A nanobody against a cyanobacterial PIN domain protein

The binder covered a largely helical surface of a PIN domain-containing protein from Cyanophyceae, where nonpolar and charged side chains lay beside short loops with exposed backbone. All structures and changes in binding described here came from computation, and none was measured.

Target sequence: MITDKVVIDSSVAIKWFIAQDYSLEANKILDAYQSQEITLIAPDLIYAEIGNIVWKIQRFQGLTNQDAEMIIDLFQQIQLKIFPADELLKDAYQFAVNYQRTVYDSLYLALSIRENCKFITADAKLYNAIYPKIQNIQLIKDWI

Starting binder, a nanobody (VHH) of 112 residues: EVQLVESGGGLVQAGGSLRLSCVASGITSSSSSRAWYRQPPGNERDWVATILGSFRQYADSVKGRFTVSRDNAKNTLYLQMNSLEPEDTATYYCWDHYRQIWGQGTLVTVSS

Predicted starting complex, target first:
Amino acid sequence: MITDKVVIDSSVAIKWFIAQDYSLEANKILDAYQSQEITLIAPDLIYAEIGNIVWKIQRFQGLTNQDAEMIIDLFQQIQLKIFPADELLKDAYQFAVNYQRTVYDSLYLALSIRENCKFITADAKLYNAIYPKIQNIQLIKDWI
Amino acid sequence: EVQLVESGGGLVQAGGSLRLSCVASGITSSSSSRAWYRQPPGNERDWVATILGSFRQYADSVKGRFTVSRDNAKNTLYLQMNSLEPEDTATYYCWDHYRQIWGQGTLVTVSS
Repeated sequence: MITDKVVIDSSVAIKWFIAQDYSLEANKILDAYQSQEITLIAPDLIYAEIGNIVWKIQRFQGLTNQDAEMIIDLFQQIQLKIFPADELLKDAYQFAVNYQRTVYDSLYLALSIRENCKFITADAKLYNAIYPKIQNIQLIKDWI
Repeated sequence: EVQLVESGGGLVQAGGSLRLSCVASGITSSSSSRAWYRQPPGNERDWVATILGSFRQYADSVKGRFTVSRDNAKNTLYLQMNSLEPEDTATYYCWDHYRQIWGQGTLVTVSS
């Protein structure tokens, strides 16, 4: 059985562990995944990005080591379907050149196009730079 | 098993202050992300503030006016609201993010 696929990035995933603006919408995406209504996919870069976000919070904003480790463990338990960056690199590089975005952001775009699915992000600057030229991208606030 | 109960809401004049409390009962963990949300009349719930350990984060609309804190001995989360404005009128909810549990809410009405 084929379920709808959704690409998410770290701007969405962090909202599962730290209550922020649009965390309720992010939780609906996680609920849909846990109910097997959708499949969550991402480039392997997402692990480094979550790690760096948590590290910055711990270093500069007072998160304890135990809380940081718990967030990392909880994220790994979600078991996203992961795509290696090397398989996406050629397409991501072309998007980075064409849309003047980083290769990092472009990995997510390349994956969503390759898998013919939505890319959900909480990064409004990324969304505004790409939409409507690439219509696969959607802001988390508009999910549902 | 875990319950959140808010209190401290009421009617206050613009410019005034209120302190909301959220008492957690049942088996609790100090490592949960806790938050305050508010629901203005006829609107969706909006995020207000988050506390996780020493980390605190606030919505732009309340920065400098609201302060979140906790008392671990009492399992209580606080929201100190200063310089209240009529647009702060809402039902305020306590949220345990990891357990996805809401409190019942406490109404804050700010009159002009």

Residues are numbered sequentially along each chain, not by an antibody scheme. In the starting model, the target's K15 to D21 segment met the nanobody's three variable loops (CDR1, CDR2 and CDR3) and framework W47. CDR2 also reached a patch running from target I57 to D67, while framework Y37 and W102 rested on target L24. Each variant was made from, and compared with, the best design so far, called the parent. Mutations always refer to the binder.

Variant 1. Q57->N shortened a CDR2 glutamine that hydrogen-bonded to target Q20. The variant's predicted grip on the target was looser than before, and the parent was kept. No reliable pose emerged, so the new contacts were unknown. Asparagine carries the same amide on a shorter arm and may have fallen short of its partner.

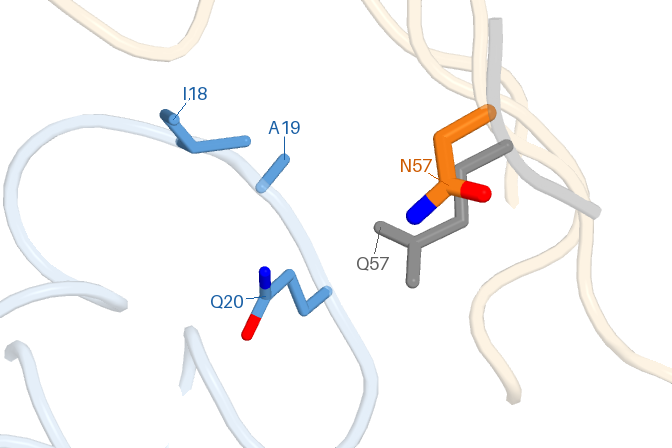
Q57->N near target I18, A19 and Q20, with the old side chain in gray, the new one in orange and target residues in blue. Only one of the repeated predictions is pictured each time, with dashes for its possible hydrogen bonds; a bond that most other predictions lack is treated as absent in the text.

Variant 2. L52->M and F55->Y changed CDR2, where L52 lay against target L63 and D67, and F55 against target I57 and Q61. With both mutations, the complex was predicted to be more stable, and this variant became the parent. M52 kept the leucine's contacts and reached target I71, while Y55 added target I18 and L63. Binder T50 settled against target A19 as W47 stopped packing there, and the Q57 bond to target Q20 disappeared, so that bond was evidently dispensable in this setting. Fuller coverage of the nonpolar surface probably helped, although neither mutation could be credited alone.

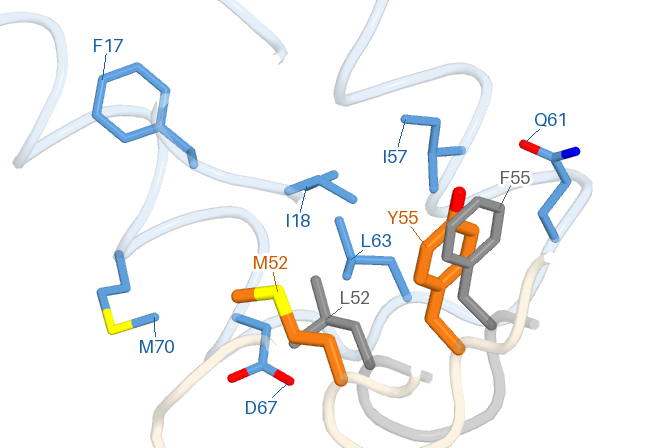
L52->M and F55->Y among target F17, I18, I57, Q61, L63, D67 and M70.

Variant 3. Y98->W enlarged a CDR3 ring that hydrogen-bonded to the backbone of target F17 and, in this parent, rested on target F17, M70 and L74. Predicted recognition of the target improved greatly, and the mutation was carried forward. W98 retained all those contacts and added target I71. Elsewhere, binder S31 gained a hydrogen bond to target D67, and Y55 formed a backbone-to-backbone bond with target Q61. The broader indole ring likely filled this hydrophobic patch better while still offering a hydrogen-bond donor.

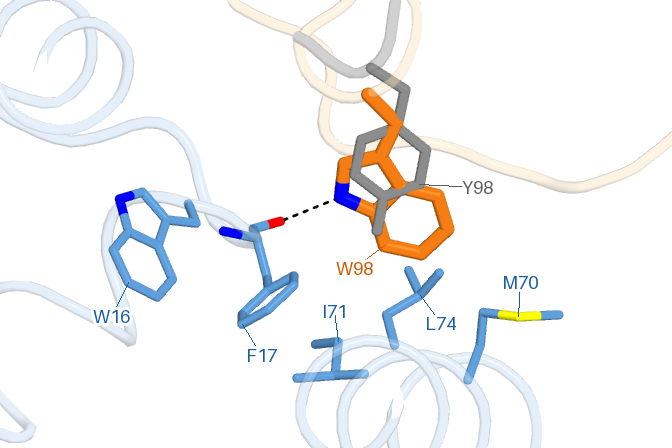
Y98->W beside target W16, F17, M70, I71 and L74.

Variant 4. Y55->G removed the CDR2 ring that lay against target I18, I57 and Q61, at a position whose backbone also bonded to Q61. Computed binding deteriorated sharply relative to the parent, which was retained. The complex could not be modelled with confidence. Glycine has no side chain to bury against the two isoleucines, and its flexibility may also have loosened the loop.

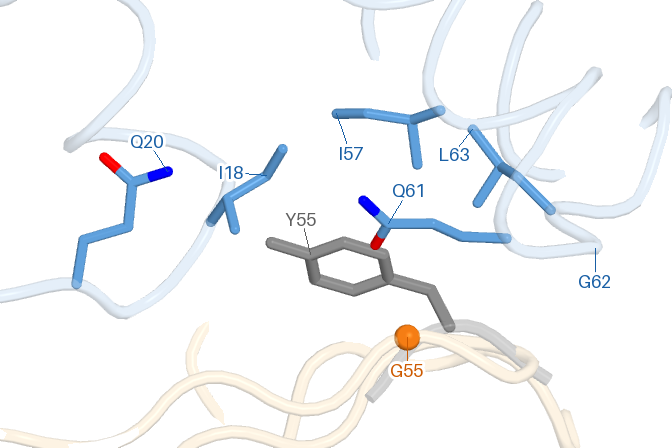
Y55->G near target I18, Q20, I57, Q61, G62 and L63.

Variant 5. S33->A in CDR1 and T50->R in CDR2 replaced two small residues that both hydrogen-bonded to the backbone of target A19. S33 also touched target I18, and T50 sat against A19. Our calculations indicated that the pair strongly disfavored complex formation, so neither was kept. No dependable pose was found. Both hydroxyl groups were gone and a long, charged side chain had entered a close-fitting site, but these possible causes could not be separated.

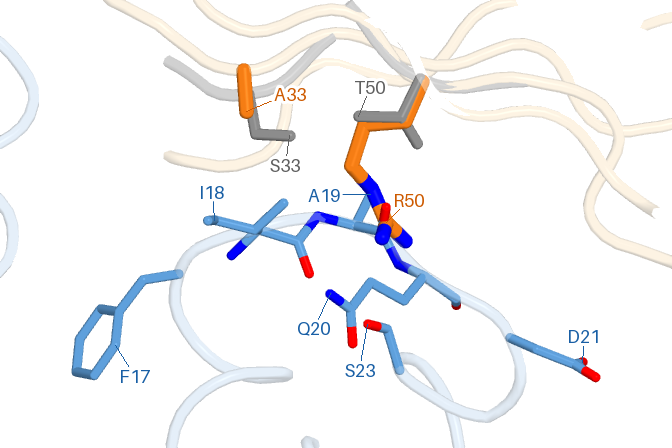
S33->A and T50->R laid onto the parent's pose, with target F17, I18, A19, Q20, D21 and S23.

Variant 6. G53->L added a side chain where CDR2 only grazed target G62, T64 and D67. Predicted binding was severely impaired, and the parent stood. L53 did contact target T64, Q66 and D67, and its backbone bonded to D67. However, binder S54 lost its backbone bond with target G62, S33 left target I18, and W95 left target L24. The new contacts seemed to come at the price of displacing the binder elsewhere.

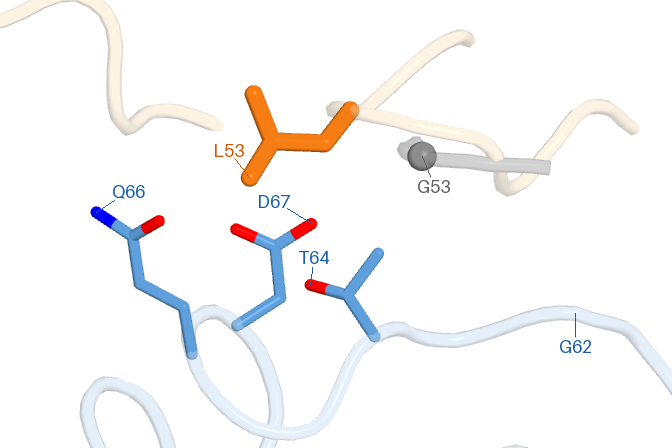
G53->L beside target G62, T64, Q66 and D67.

Variant 7. H97->N altered a CDR3 histidine that hydrogen-bonded to the backbone of target K15 and W16 and nestled against W16, F17, I18 and A19. The variant's modelled hold on the target was weaker, and it was set aside. N97 bonded to the backbone of W16 and F17 but lacked the ring's packing. Although binder W98 picked up target D67, S33 lost its contacts with target I18 and A19, and W95 lost target L24. An amide apparently could mimic some of histidine's hydrogen bonding but not its shape.

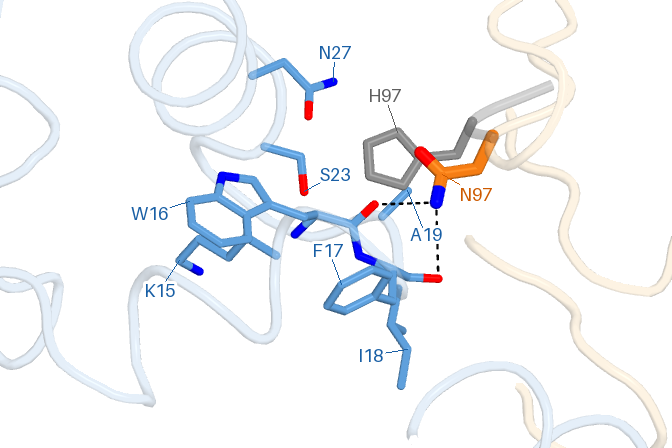
H97->N among target K15, W16, F17, I18, A19, S23 and N27.

Variant 8. G53->A added just a methyl group to the CDR2 glycine that skimmed target G62, T64 and D67. The resulting complex was expected to be far less stable, and the glycine stayed. A53 made only faint contact with T64 and D67, and binder W95 again left target L24. These small shifts did not explain so large a loss. Since alanine and leucine both fared badly, the loop may need a backbone conformation that only glycine adopts easily.

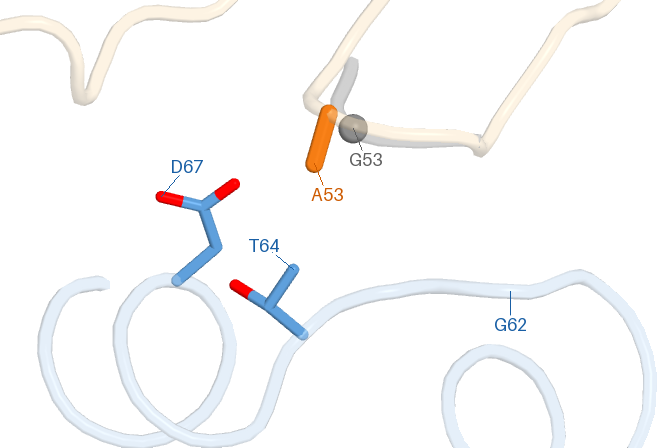
G53->A beside target G62, T64 and D67.

Variant 9. S33->Y and Q100->F introduced aromatic rings into CDR1 and CDR3. S33 had touched target I18 and bonded to the A19 backbone, whereas Q100 only brushed target N27 and D31. With these changes, predicted recognition deteriorated greatly, and both were discarded. The model gave no trustworthy arrangement of the chains. Tyrosine might have been too large for the serine's place, and phenylalanine was an unlikely match for polar neighbors, but either could have been responsible.

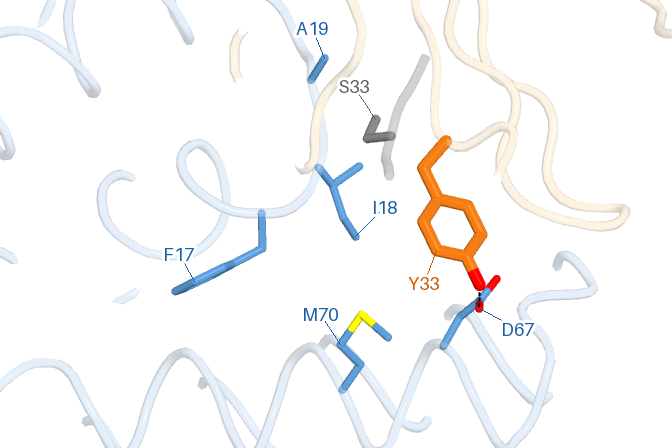
S33->Y near target F17, I18, A19, D67 and M70.

Variant 10. G53->K and H97->R placed long, positive side chains at the glycine bordering target G62, T64 and D67 and at the histidine fitted against target K15 to A19. Computed binding fell far below that of the parent, which was retained. The binder could not be placed reliably. Both positions had already proved sensitive individually, so losing the glycine, the compact ring or both could account for the result.

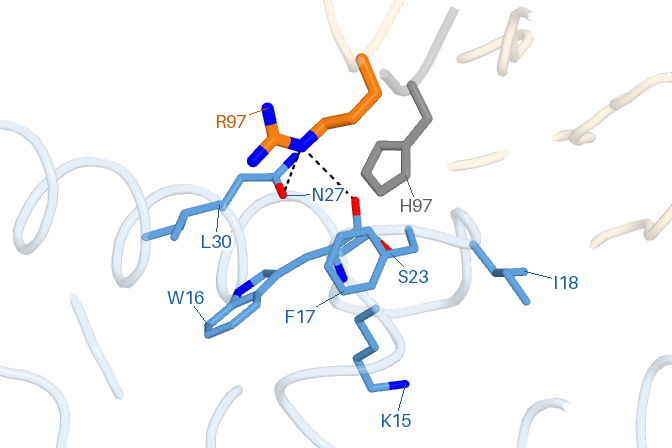
H97->R near target K15, W16, F17, I18, S23, N27 and L30.

Variant 11. T50->F replaced the CDR2 threonine that sat against target A19 and bonded to its backbone. The calculations indicated that this strongly disfavored the complex, and it was not adopted. F50 packed against target I18 and A19 but could not make the hydrogen bond. Binder S33 also lost both of those residues, and Y55 lost its backbone bond with target Q61. The ring probably crowded out its neighbor and left the A19 backbone short of polar partners.

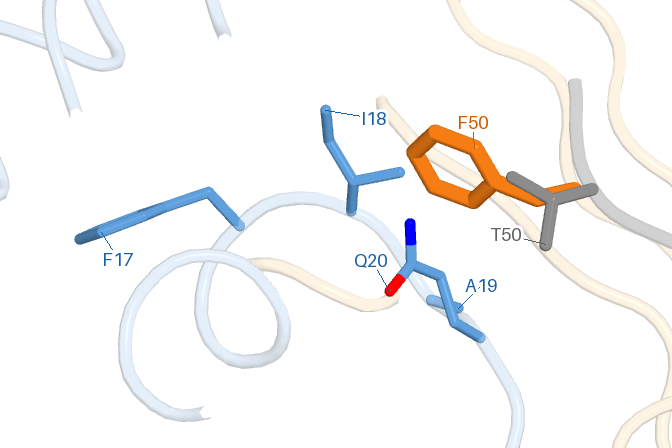
T50->F beside target F17, I18, A19 and Q20.

Variant 12. S33->R exchanged the CDR1 serine at target I18 and the A19 backbone for a long, charged residue. Binding was predicted to be heavily impaired, leaving the parent in place. R33 gave up both contacts and formed a salt bridge with target D67. Binder M52 traded target I71 for I18, S54 changed how it met target G62, and W95 left target L24. The salt bridge apparently could not repay the lost backbone bond and the surrounding rearrangement.

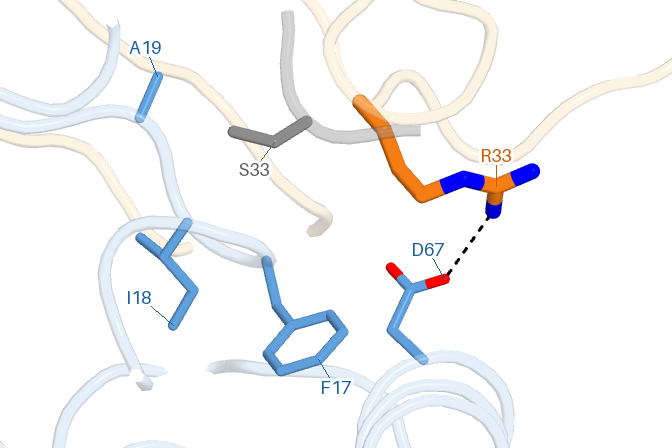
S33->R with target F17, I18, A19 and D67.

Variant 13. T50->I kept threonine's branched shape but removed the hydroxyl at the position bonded to the backbone of target A19. The predicted grip was much looser, and T50 was retained. No convincing pose was available to inspect. Together with the phenylalanine result, this suggested that the site needed a small hydrogen-bonding residue, although lost polarity and added bulk could not be told apart.

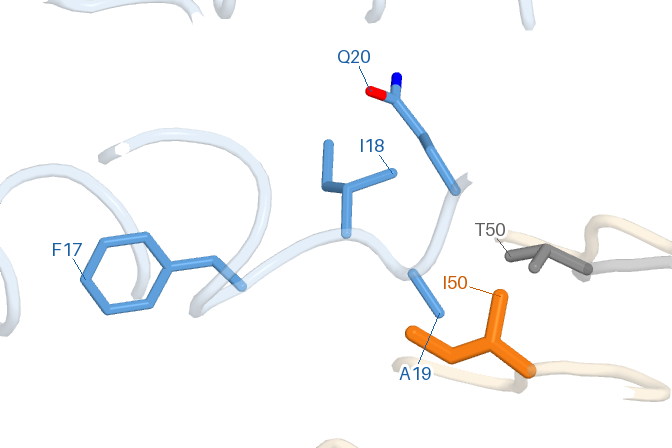
T50->I near target F17, I18, A19 and Q20.

Variant 14. Q100->R lengthened and charged a CDR3 residue that scarcely reached target N27 and D31. The complex was computed to be more stable, and this variant became the parent. R100 lay against N27 and formed a salt bridge with D31, with no contacts lost elsewhere. Unlike at position 33, arginine here seemed able to reach an acidic partner without sacrificing an existing anchor.

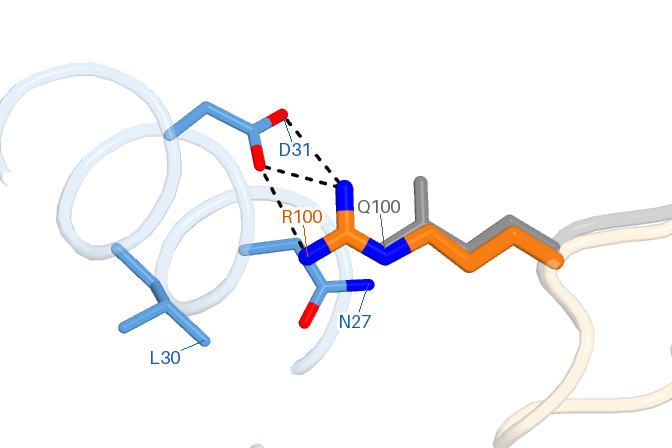
Q100->R beside target N27, L30 and D31.

Variant 15. Y55->L and R100->Y replaced the CDR2 ring on target I18, I57 and Q61 and the CDR3 arginine at target N27 and D31. Predicted recognition deteriorated, and the parent was kept. L55 preserved the ring's contacts, added target L63 and made a backbone bond with target G62, while S54 lost its own. Binder Q57 bonded to target Q61, and T50 no longer packed against target A19. Y100 still touched N27 but had no salt bridge. That missing charge was a plausible cause, though the leucine's share remained unknown.

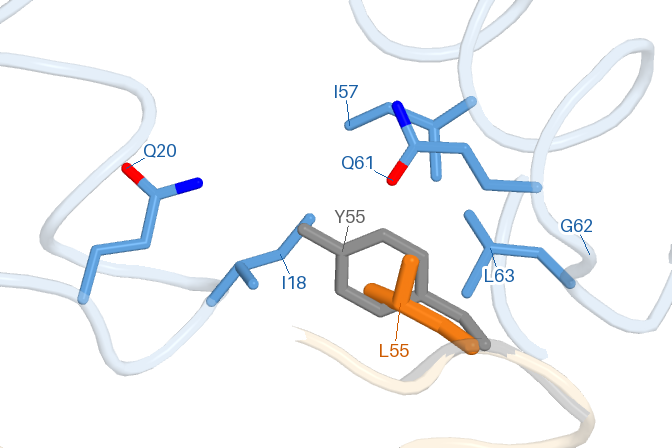
Y55->L among target I18, Q20, I57, Q61, G62 and L63.

Variant 16. S33->M and R100->H changed the serine at target I18 and A19 and the arginine at target N27 and D31. Modelled binding declined relative to the parent, and neither mutation was kept. M33 touched I18 without bonding to the A19 backbone, and H100 made only glancing contact with N27. Binder M52 also lost target I71, and S54 its backbone bond with target G62. Each mutation removed a polar link, so both may have contributed.

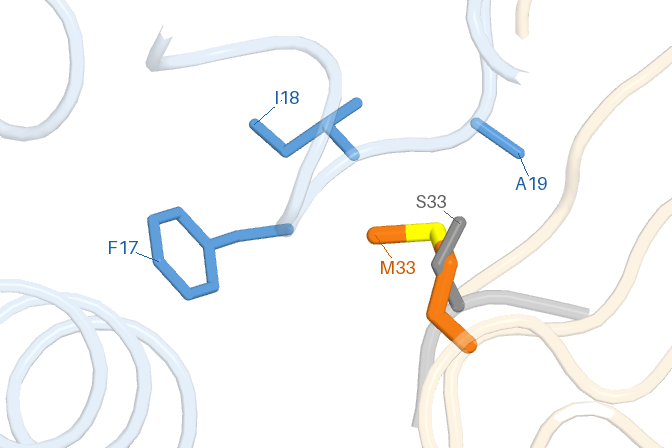
S33->M beside target F17, I18 and A19.

The best design overall was variant 14, carrying L52->M, F55->Y, Y98->W and Q100->R. Its interface was modelled with confidence, and its predicted binding was far better than that of the starting nanobody.

Final sequence: EVQLVESGGGLVQAGGSLRLSCVASGITSSSSSRAWYRQPPGNERDWVATIMGSYRQYADSVKGRFTVSRDNAKNTLYLQMNSLEPEDTATYYCWDHWRRIWGQGTLVTVSS

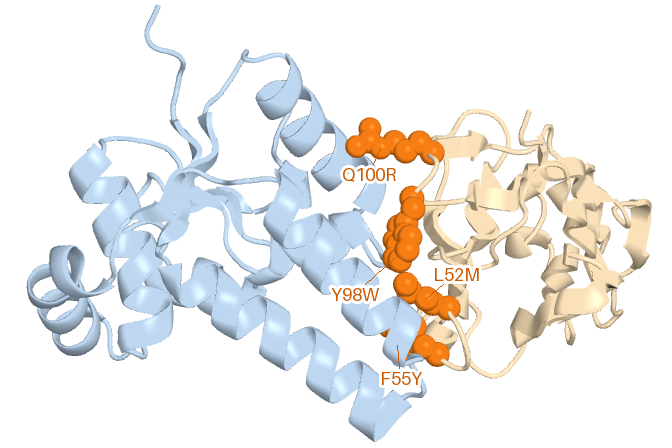
The final complex, with the target in pale blue, the binder in pale orange and the side chains that differ from the start as orange spheres.

Against this target, the predictions favored a binder that met the exposed backbone of K15 to A19 with closely fitting hydrogen-bond partners: small hydroxyl residues at binder positions 33 and 50, and histidine at 97. Around that anchor they favored generous nonpolar coverage, above all tryptophan at 98 on target F17, M70, I71 and L74. Methionine at 52 and tyrosine at 55, favored as a pair, covered target I18, I57, L63 and I71. At the edge, arginine at 100 suited target D31. Framework W47 by target A19 to D21, and Y37, W102 and CDR3 W95 on target L24, also formed part of the interface but were never varied.

The predictions argued against bulky or nonpolar replacements at 33 and 50, substituting the glycine at 53 or the histidine at 97, and stripping the side chain from 55. Shortening Q57 was also disfavored in the starting design. Added packing or a new salt bridge tended to help predicted binding only when the hydrogen bonds to the target's K15 to A19 backbone stayed intact.